# Reviewing a minibinder against a Bacillus phage protein

A phenylalanine on a loop of the target, a Bacillus phage protein, meets the first two helices of this 68-residue minibinder. All structures and binding changes described here are computed, and none is confirmed by measurement.

Target sequence: MPVIRDIQLSFLKVKEHTRNIEALQLTSTSNYDEDISFGKETSSITSLYCRHMPKLRMDYEKGILIHCVDDISLLDEWEKKYRIFPEYMNVFVEYESVKDFPYLSDREKKELALQIVHVEMKRLAVKYDWDIEELEKVKNKILELNYRNEFVYIKKSSPNKKYVCSITCQHEVAYADVYLEIREYRTRRLIKKEKLIREEDMYKMFHHVSEVAWKLNHKVLLMNDKGKTVWMLTFLEKDIPANLVWKIERID

Starting binder: MEEALRRLWKDEGYPPWFLVIIYRFLRDFPNITEEQVEKIIETSDHKEAYLLILGILFGEEARERAKR

Predicted complex (target, then binder):
Amino acid sequence: MPVIRDIQLSFLKVKEHTRNIEALQLTSTSNYDEDISFGKETSSITSLYCRHMPKLRMDYEKGILIHCVDDISLLDEWEKKYRIFPEYMNVFVEYESVKDFPYLSDREKKELALQIVHVEMKRLAVKYDWDIEELEKVKNKILELNYRNEFVYIKKSSPNKKYVCSITCQHEVAYADVYLEIREYRTRRLIKKEKLIREEDMYKMFHHVSEVAWKLNHKVLLMNDKGKTVWMLTFLEKDIPANLVWKIERID
Amino acid sequence: MEEALRRLWKDEGYPPWFLVIIYRFLRDFPNITEEQVEKIIETSDHKEAYLLILGILFGEEARERAKR
């Protein structure tokens, strides 16, 4: 039985889609903020929840899709049973407040995302006999973090064990920022922090930098998922030891 | 259709929440060609893919309206 590694939210506008099919195709009123923003802009909190949750298991699923529906009675019966992704458990719930999601502040979006995920995870906990107290700890941890989703994606030490290069991500509502950090190995003192990219489509974030390699103790190569070097860092040690000078170049 | 969506998930990393929305559009409009589906697959931007789907299903005016 696999460990659950992913939670996603979606907003299914069943009323509008049904009317468009039956009435007038040319008069669709769908827009990006109403149809897509919910799944995209809740992903910061769902990923944060997943990072802090305990090892939870279902029968054979690795993930959970929570579908927030405007009118659950309009869902087709096969749709409730159908599983394009058998690796994901489908949960269907009716949430009136999701229609207002595009008009919420970033903070309100994070709060609503946490509320929906936490409530539905506790509901599943009853079914699968998960420890609800452990889930409450996840919610409390997110509150303690003030909803900040910051994490180390890649970490590599220099061969001489003086430095550590880290690729860190800050996952916000509408985007994720990817940083390169150089720290002293023993003290963890930050020597350099550089923003590499800002990505608005979060699934692409990891395609840009997937590997970090040291070349000796003074050069770092950042490679994409195709193995191509995209960034190169070089620094010189002949300056004052506390003030290393180094260059960051985009290769391209 | 289902196999193409699963390839988008596994090979290109598209999130399932997005692909479920795509499936609902494609299911309701069975006249979509494989060429149109492949063009959607080539798009790596959620917004661009959504706009392309709207243009295919409802015409260019609907696509332009949704850009706002």

That phenylalanine, Phe85, forms a largely nonpolar patch with target Leu65, Ile84 and Tyr88. Each mutant is made from the running best, initially the starting binder, and its mutations carry forward only where stated.

## 1. Glycine 13 to tryptophan

This loop mutation is predicted to weaken binding. Glycine only grazes target Tyr203, whereas tryptophan rests against target His207. The added contact does not explain the setback, but the loop may need glycine's backbone freedom.

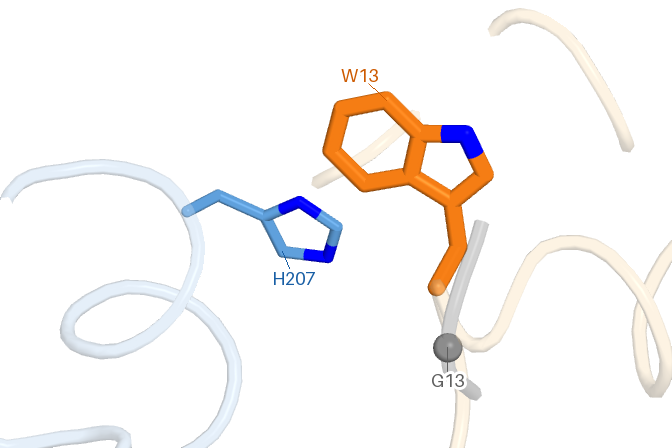
Glycine 13 to tryptophan beside target His207, with the old side chain gray, the new one orange and target residues blue. The close-ups each come from a single predicted structure, whose polar contacts are dashed; the text follows the consensus of the predictions, so the two can differ.

## 2. Alanine 66 to glycine

For this helix 5 mutation, the prediction is essentially unchanged binding. Alanine only brushes target Ser30, Asn31 and Tyr32, and glycine holds no lasting contact, so the methyl group appears dispensable.

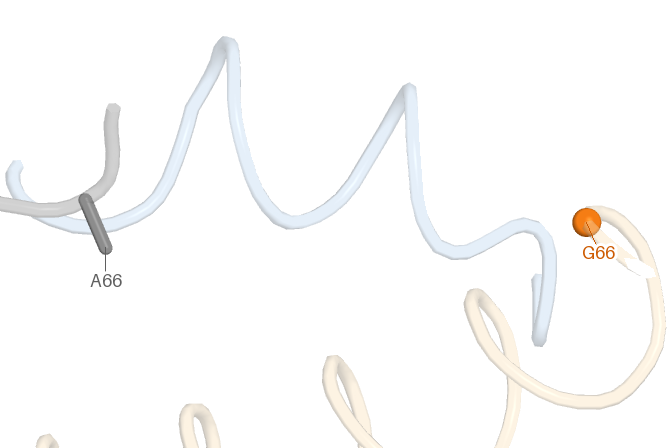
Alanine 66 to glycine, with the old binder overlaid on the new pose and no target residue close enough to draw.

## 3. Proline 16 to histidine and valine 20 to histidine

With both histidines in helix 2, the binder is expected to be a far looser partner. Pro16 ordinarily sits against target Gln8, Leu65, Phe85 and Tyr88, and Val20 against target His67 and Phe85. The mutant cannot be placed reliably. Polar rings may fit this patch poorly, though neither mutation can be blamed separately.

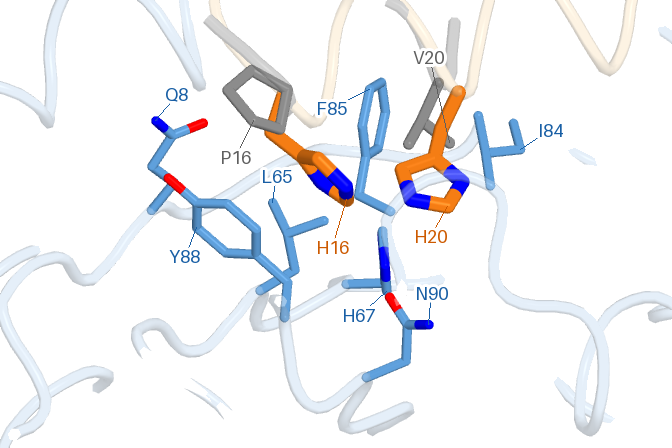
Proline 16 and valine 20 to histidine, overlaid on the earlier pose near target Gln8, Leu65, His67, Phe85 and Tyr88.

## 4. Alanine 66 to arginine

This mutant is predicted to bind about as well as the running best. Despite its reach, arginine finds no stable partner on the target, again suggesting that position 66 is peripheral.

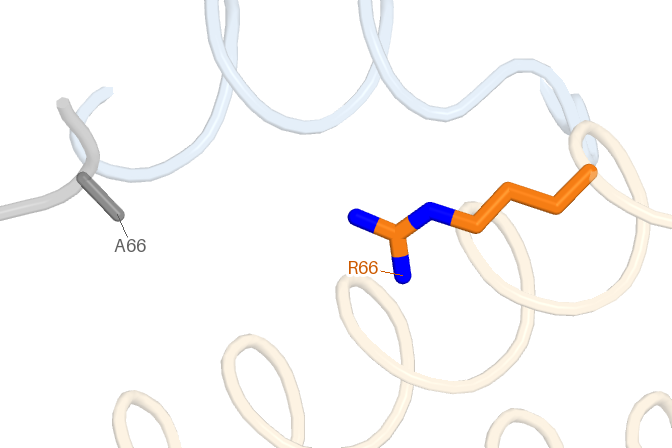
Alanine 66 to arginine, with the old binder overlaid on the new pose and no target residue within drawing range.

## 5. Phenylalanine 29 to leucine

Leucine in this binder loop leaves predicted binding much as it is. The ring's contact with target Ile21 disappears without a local replacement, so it probably contributes little.

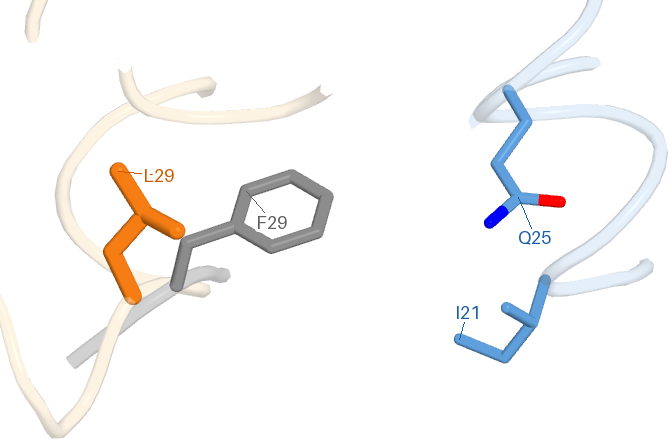
Phenylalanine 29 to leucine near target Ile21 and Gln25.

## 6. Tryptophan 17 to arginine

Computed binding improves with this helix 2 mutation, which is carried forward. Tryptophan lies against target Gln8, Ser10, Ile36, Gly39 and Lys40. Arginine keeps the backbone hydrogen bond to Gln8, adds a hydrogen bond to the Gly39 backbone and forms a salt bridge with target Asp201. Binder Asp45 also stops crowding the like charge of Asp201. This fairly polar spot seems to suit a polar side chain better than a broad indole.

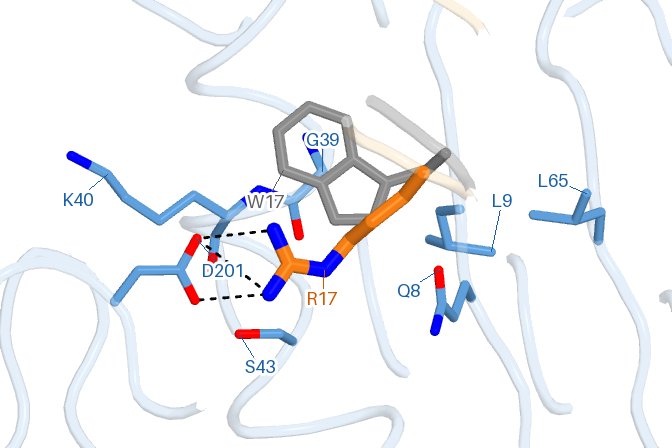
Tryptophan 17 to arginine among target Gln8, Gly39, Lys40 and Asp201.

## 7. Histidine 46 to asparagine

If asparagine goes into this loop, the target is predicted to gain a tighter partner, and the mutation is kept. Histidine touches target Tyr32 and Ile36 and hydrogen-bonds to Asp33. Asparagine stays against Ile36 and bonds to the Asp33 backbone, which its compact amide may approach more comfortably. Elsewhere, binder Asp28 gains a hydrogen bond to target Tyr32.

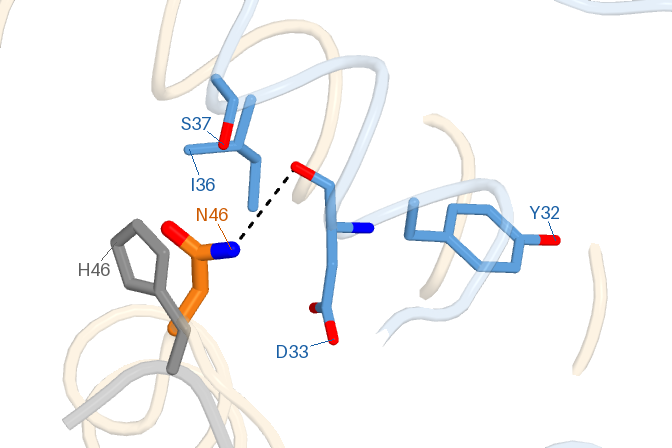
Histidine 46 to asparagine beside target Tyr32, Asp33, Ile36 and Ser37.

## 8. Arginine 6 to isoleucine

This helix 1 mutant is expected to bind about as tightly as the running best. Arginine hydrogen-bonds to the backbone of target Ile84, while isoleucine scarcely reaches that residue. The bond appears expendable.

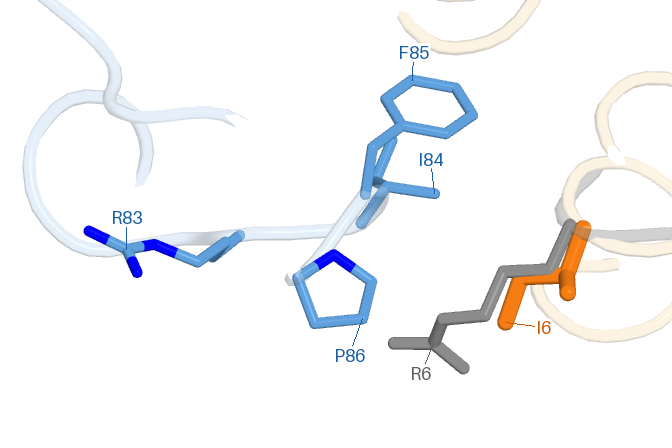
Arginine 6 to isoleucine near target Arg83, Ile84, Phe85 and Pro86.

## 9. Glutamine 36 to arginine

Arginine here in helix 3 greatly weakens predicted binding. Glutamine contacts target Ile21 and makes a backbone hydrogen bond to target Gln25, and arginine keeps neither. The binder shifts, breaking the links from its Arg17 to target Asp201 and from its Glu12 to target His207. The cost may reflect this wider rearrangement.

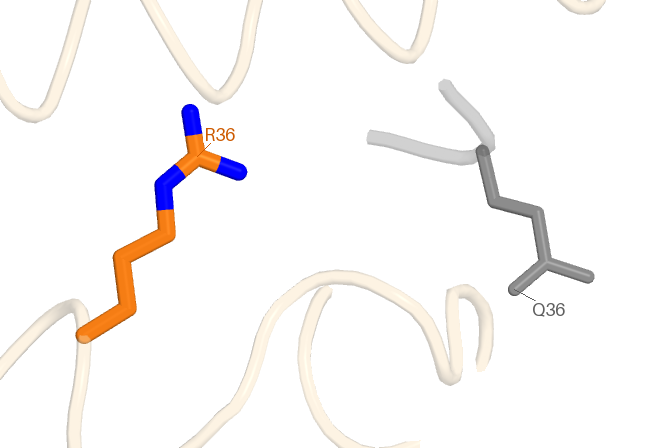
Glutamine 36 to arginine, with the old binder overlaid on the new pose and no target residue near enough to show.

## 10. Phenylalanine 18 to methionine and valine 20 to leucine

The prediction for this helix 2 pair is improved binding, and both join the running best. Position 18 trades target Ile36 for Tyr203. Position 20 leaves target His67 for Leu65, Ile84 and Phe85, where the longer leucine plausibly fills nonpolar space. The credit cannot be divided between the two mutations.

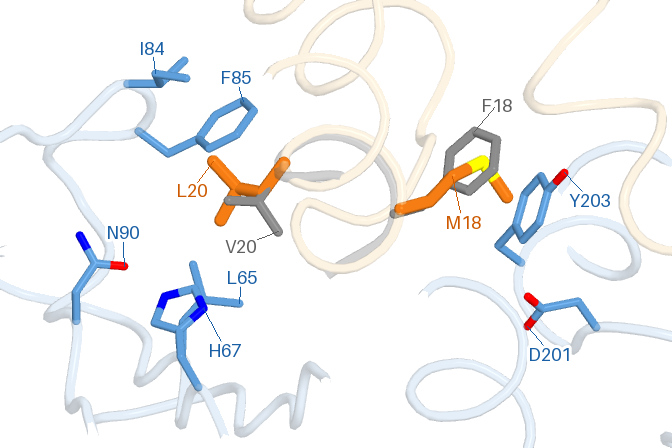
Phenylalanine 18 to methionine and valine 20 to leucine, with target Leu65, His67, Ile84, Phe85 and Tyr203.

## 11. Proline 16 to glutamate

With glutamate at the start of helix 2, the modelled binder becomes a much looser partner. The new side chain hydrogen-bonds to target Gln8 and Tyr88, but loses proline's contact with Leu65 and brings negative charge near target Asp6. Repulsion, partial burial of a charge and the loss of proline's rigidity may together outweigh the new bonds.

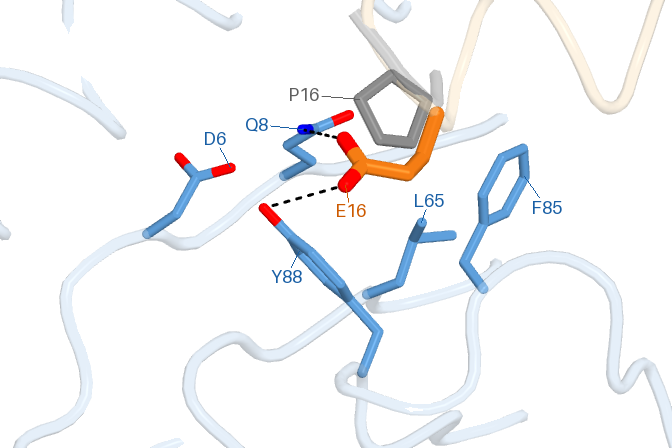
Proline 16 to glutamate among target Asp6, Gln8, Leu65, Phe85 and Tyr88.

## 12. Proline 15 to serine and arginine 27 to lysine

This double mutant is predicted to bind less tightly than the running best. In the loop, serine only skims target Tyr203 where proline rests against it, and binder Tyr14 and Met18 lose that ring too. In helix 2, lysine lies against target Trp78 and gives up arginine's salt bridge to Glu79. Either loss could be responsible.

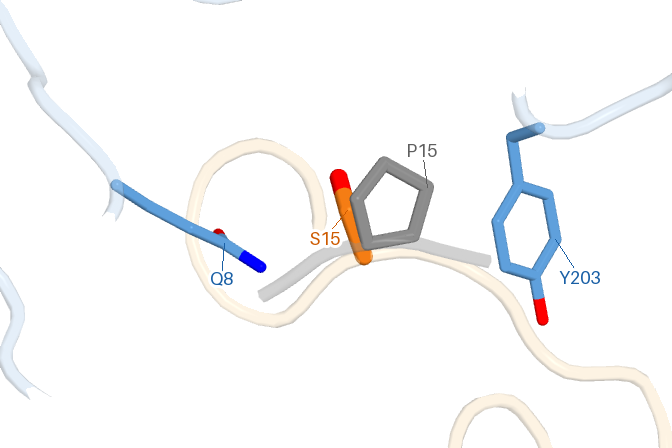
Proline 15 to serine near target Gln8 and Tyr203.

## 13. Leucine 19 to isoleucine

This helix 2 mutation weakens computed binding. Both isomers touch target Phe85, so the local contacts offer no explanation. Isoleucine branches closer to the backbone, which may suit the helix or its packing less well.

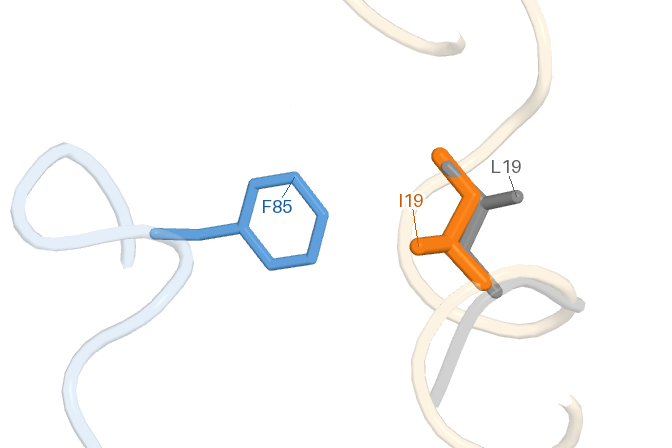
Leucine 19 to isoleucine beside target Phe85.

## 14. Phenylalanine 29 to asparagine

Predicted binding is about level with the running best. The loop phenylalanine now lies against target Ile21 and Tyr32, while asparagine only grazes Tyr32. As with leucine earlier, the ring seems unnecessary.

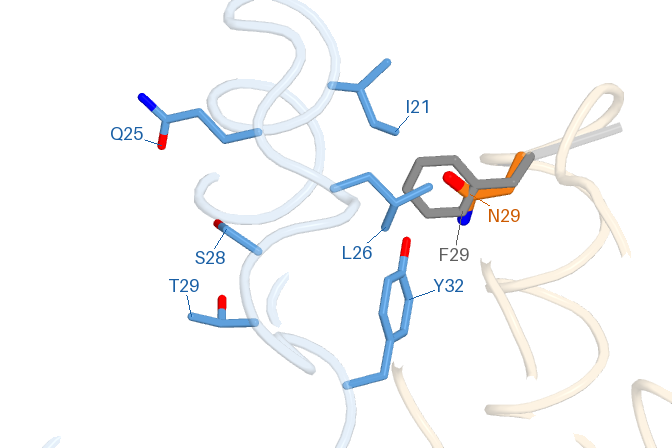
Phenylalanine 29 to asparagine near target Ile21, Gln25 and Tyr32.

## 15. Proline 16 to leucine and asparagine 46 to glutamine

If both mutations are introduced, the binder is predicted to hold the target far more loosely. No dependable pose emerges. In the running best, Pro16 occupies the target's Phe85 patch and Asn46 hydrogen-bonds to target Ser37, Lys40 and the Asp33 backbone. A longer side chain could disturb either site, although the earlier mutants cast suspicion on replacing proline.

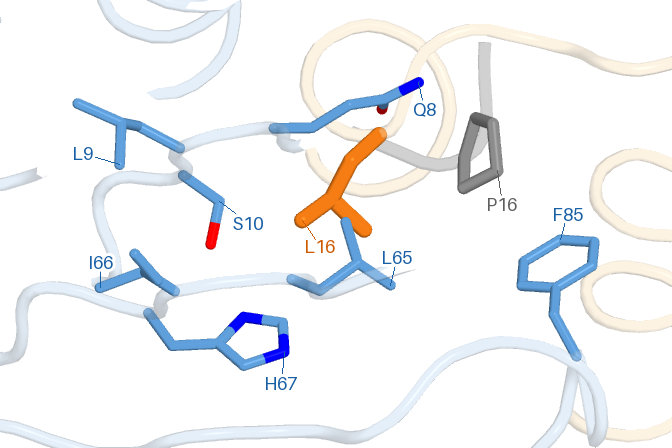
Proline 16 to leucine, overlaid on the earlier pose near target Gln8, Leu65, His67 and Phe85.

## 16. Arginine 17 to histidine

This helix 2 mutant is expected to roughly match the running best in binding. Histidine retains the backbone hydrogen bond to target Gln8 and touches Gly39 and Lys40, but lacks the salt bridge to Asp201. That bridge therefore seems optional, though a new one between binder Glu48 and target Lys204 may compensate.

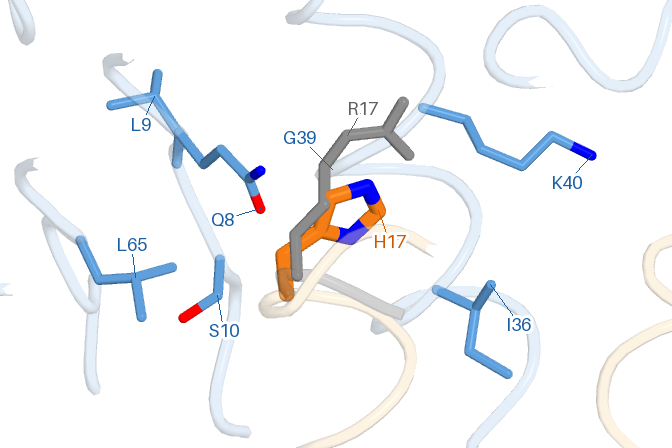
Arginine 17 to histidine among target Gln8, Ile36, Gly39 and Lys40.

## 17. Tryptophan 9 to arginine

This helix 1 mutation leaves modelled binding about the same. Tryptophan covers target Phe85, Glu87 and Tyr88, whereas arginine keeps the Phe85 contact and forms a salt bridge with Glu87. The charge pair may offset the lost aromatic packing.

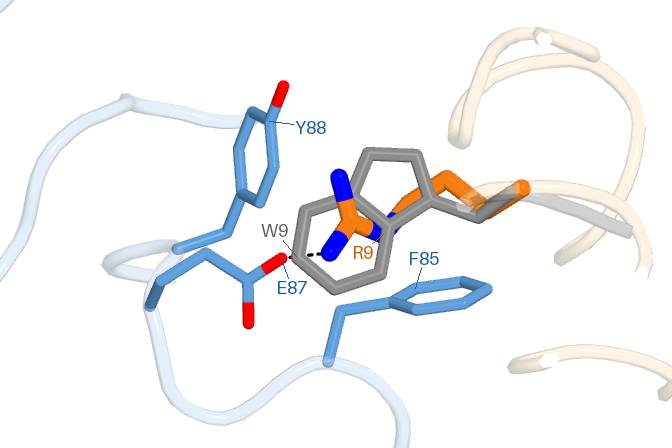
Tryptophan 9 to arginine beside target Phe85, Glu87 and Tyr88.

## The final design and what the target wants

The best design is mutant 10, predicted to bind far better than the start, with a confidently modelled interface. It combines tryptophan 17 to arginine, phenylalanine 18 to methionine, valine 20 to leucine and histidine 46 to asparagine.

Final binder: MEEALRRLWKDEGYPPRMLLIIYRFLRDFPNITEEQVEKIIETSDNKEAYLLILGILFGEEARERAKR

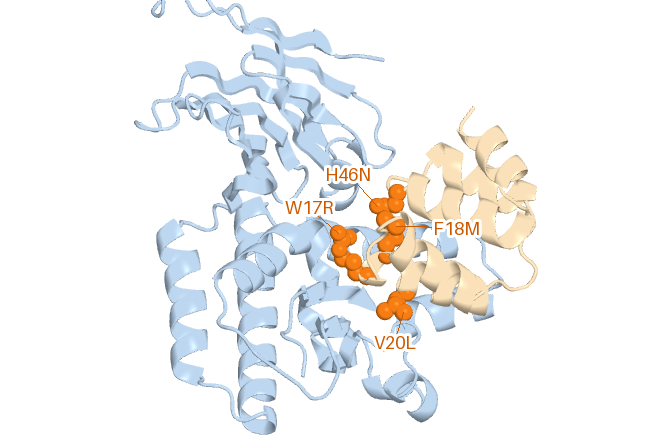
The final complex, with the target pale blue, the binder pale orange and side chains that differ from the start as orange spheres.

The predictions favor an interface carried by helix 2, with nonpolar binder Pro16, Leu19 and Leu20 fitted around target Phe85. Binder Pro15 and Met18 cover target Tyr203, though Met18 and Leu20 are supported only as a pair. Beside this core, they favor a polar residue such as arginine or histidine at binder position 17, with its backbone bonded to target Gln8, and a compact asparagine at 46 facing target Asp33. Binder positions 6, 9, 29 and 66 tolerate the replacements tried.

The predictions argue most strongly against replacing binder Pro16 or putting arginine at 36. They also disfavor tryptophan at 13, isoleucine at 19, and serine at 15 combined with lysine at 27. Around target Phe85, close nonpolar fit appears to matter more than extra hydrogen bonds.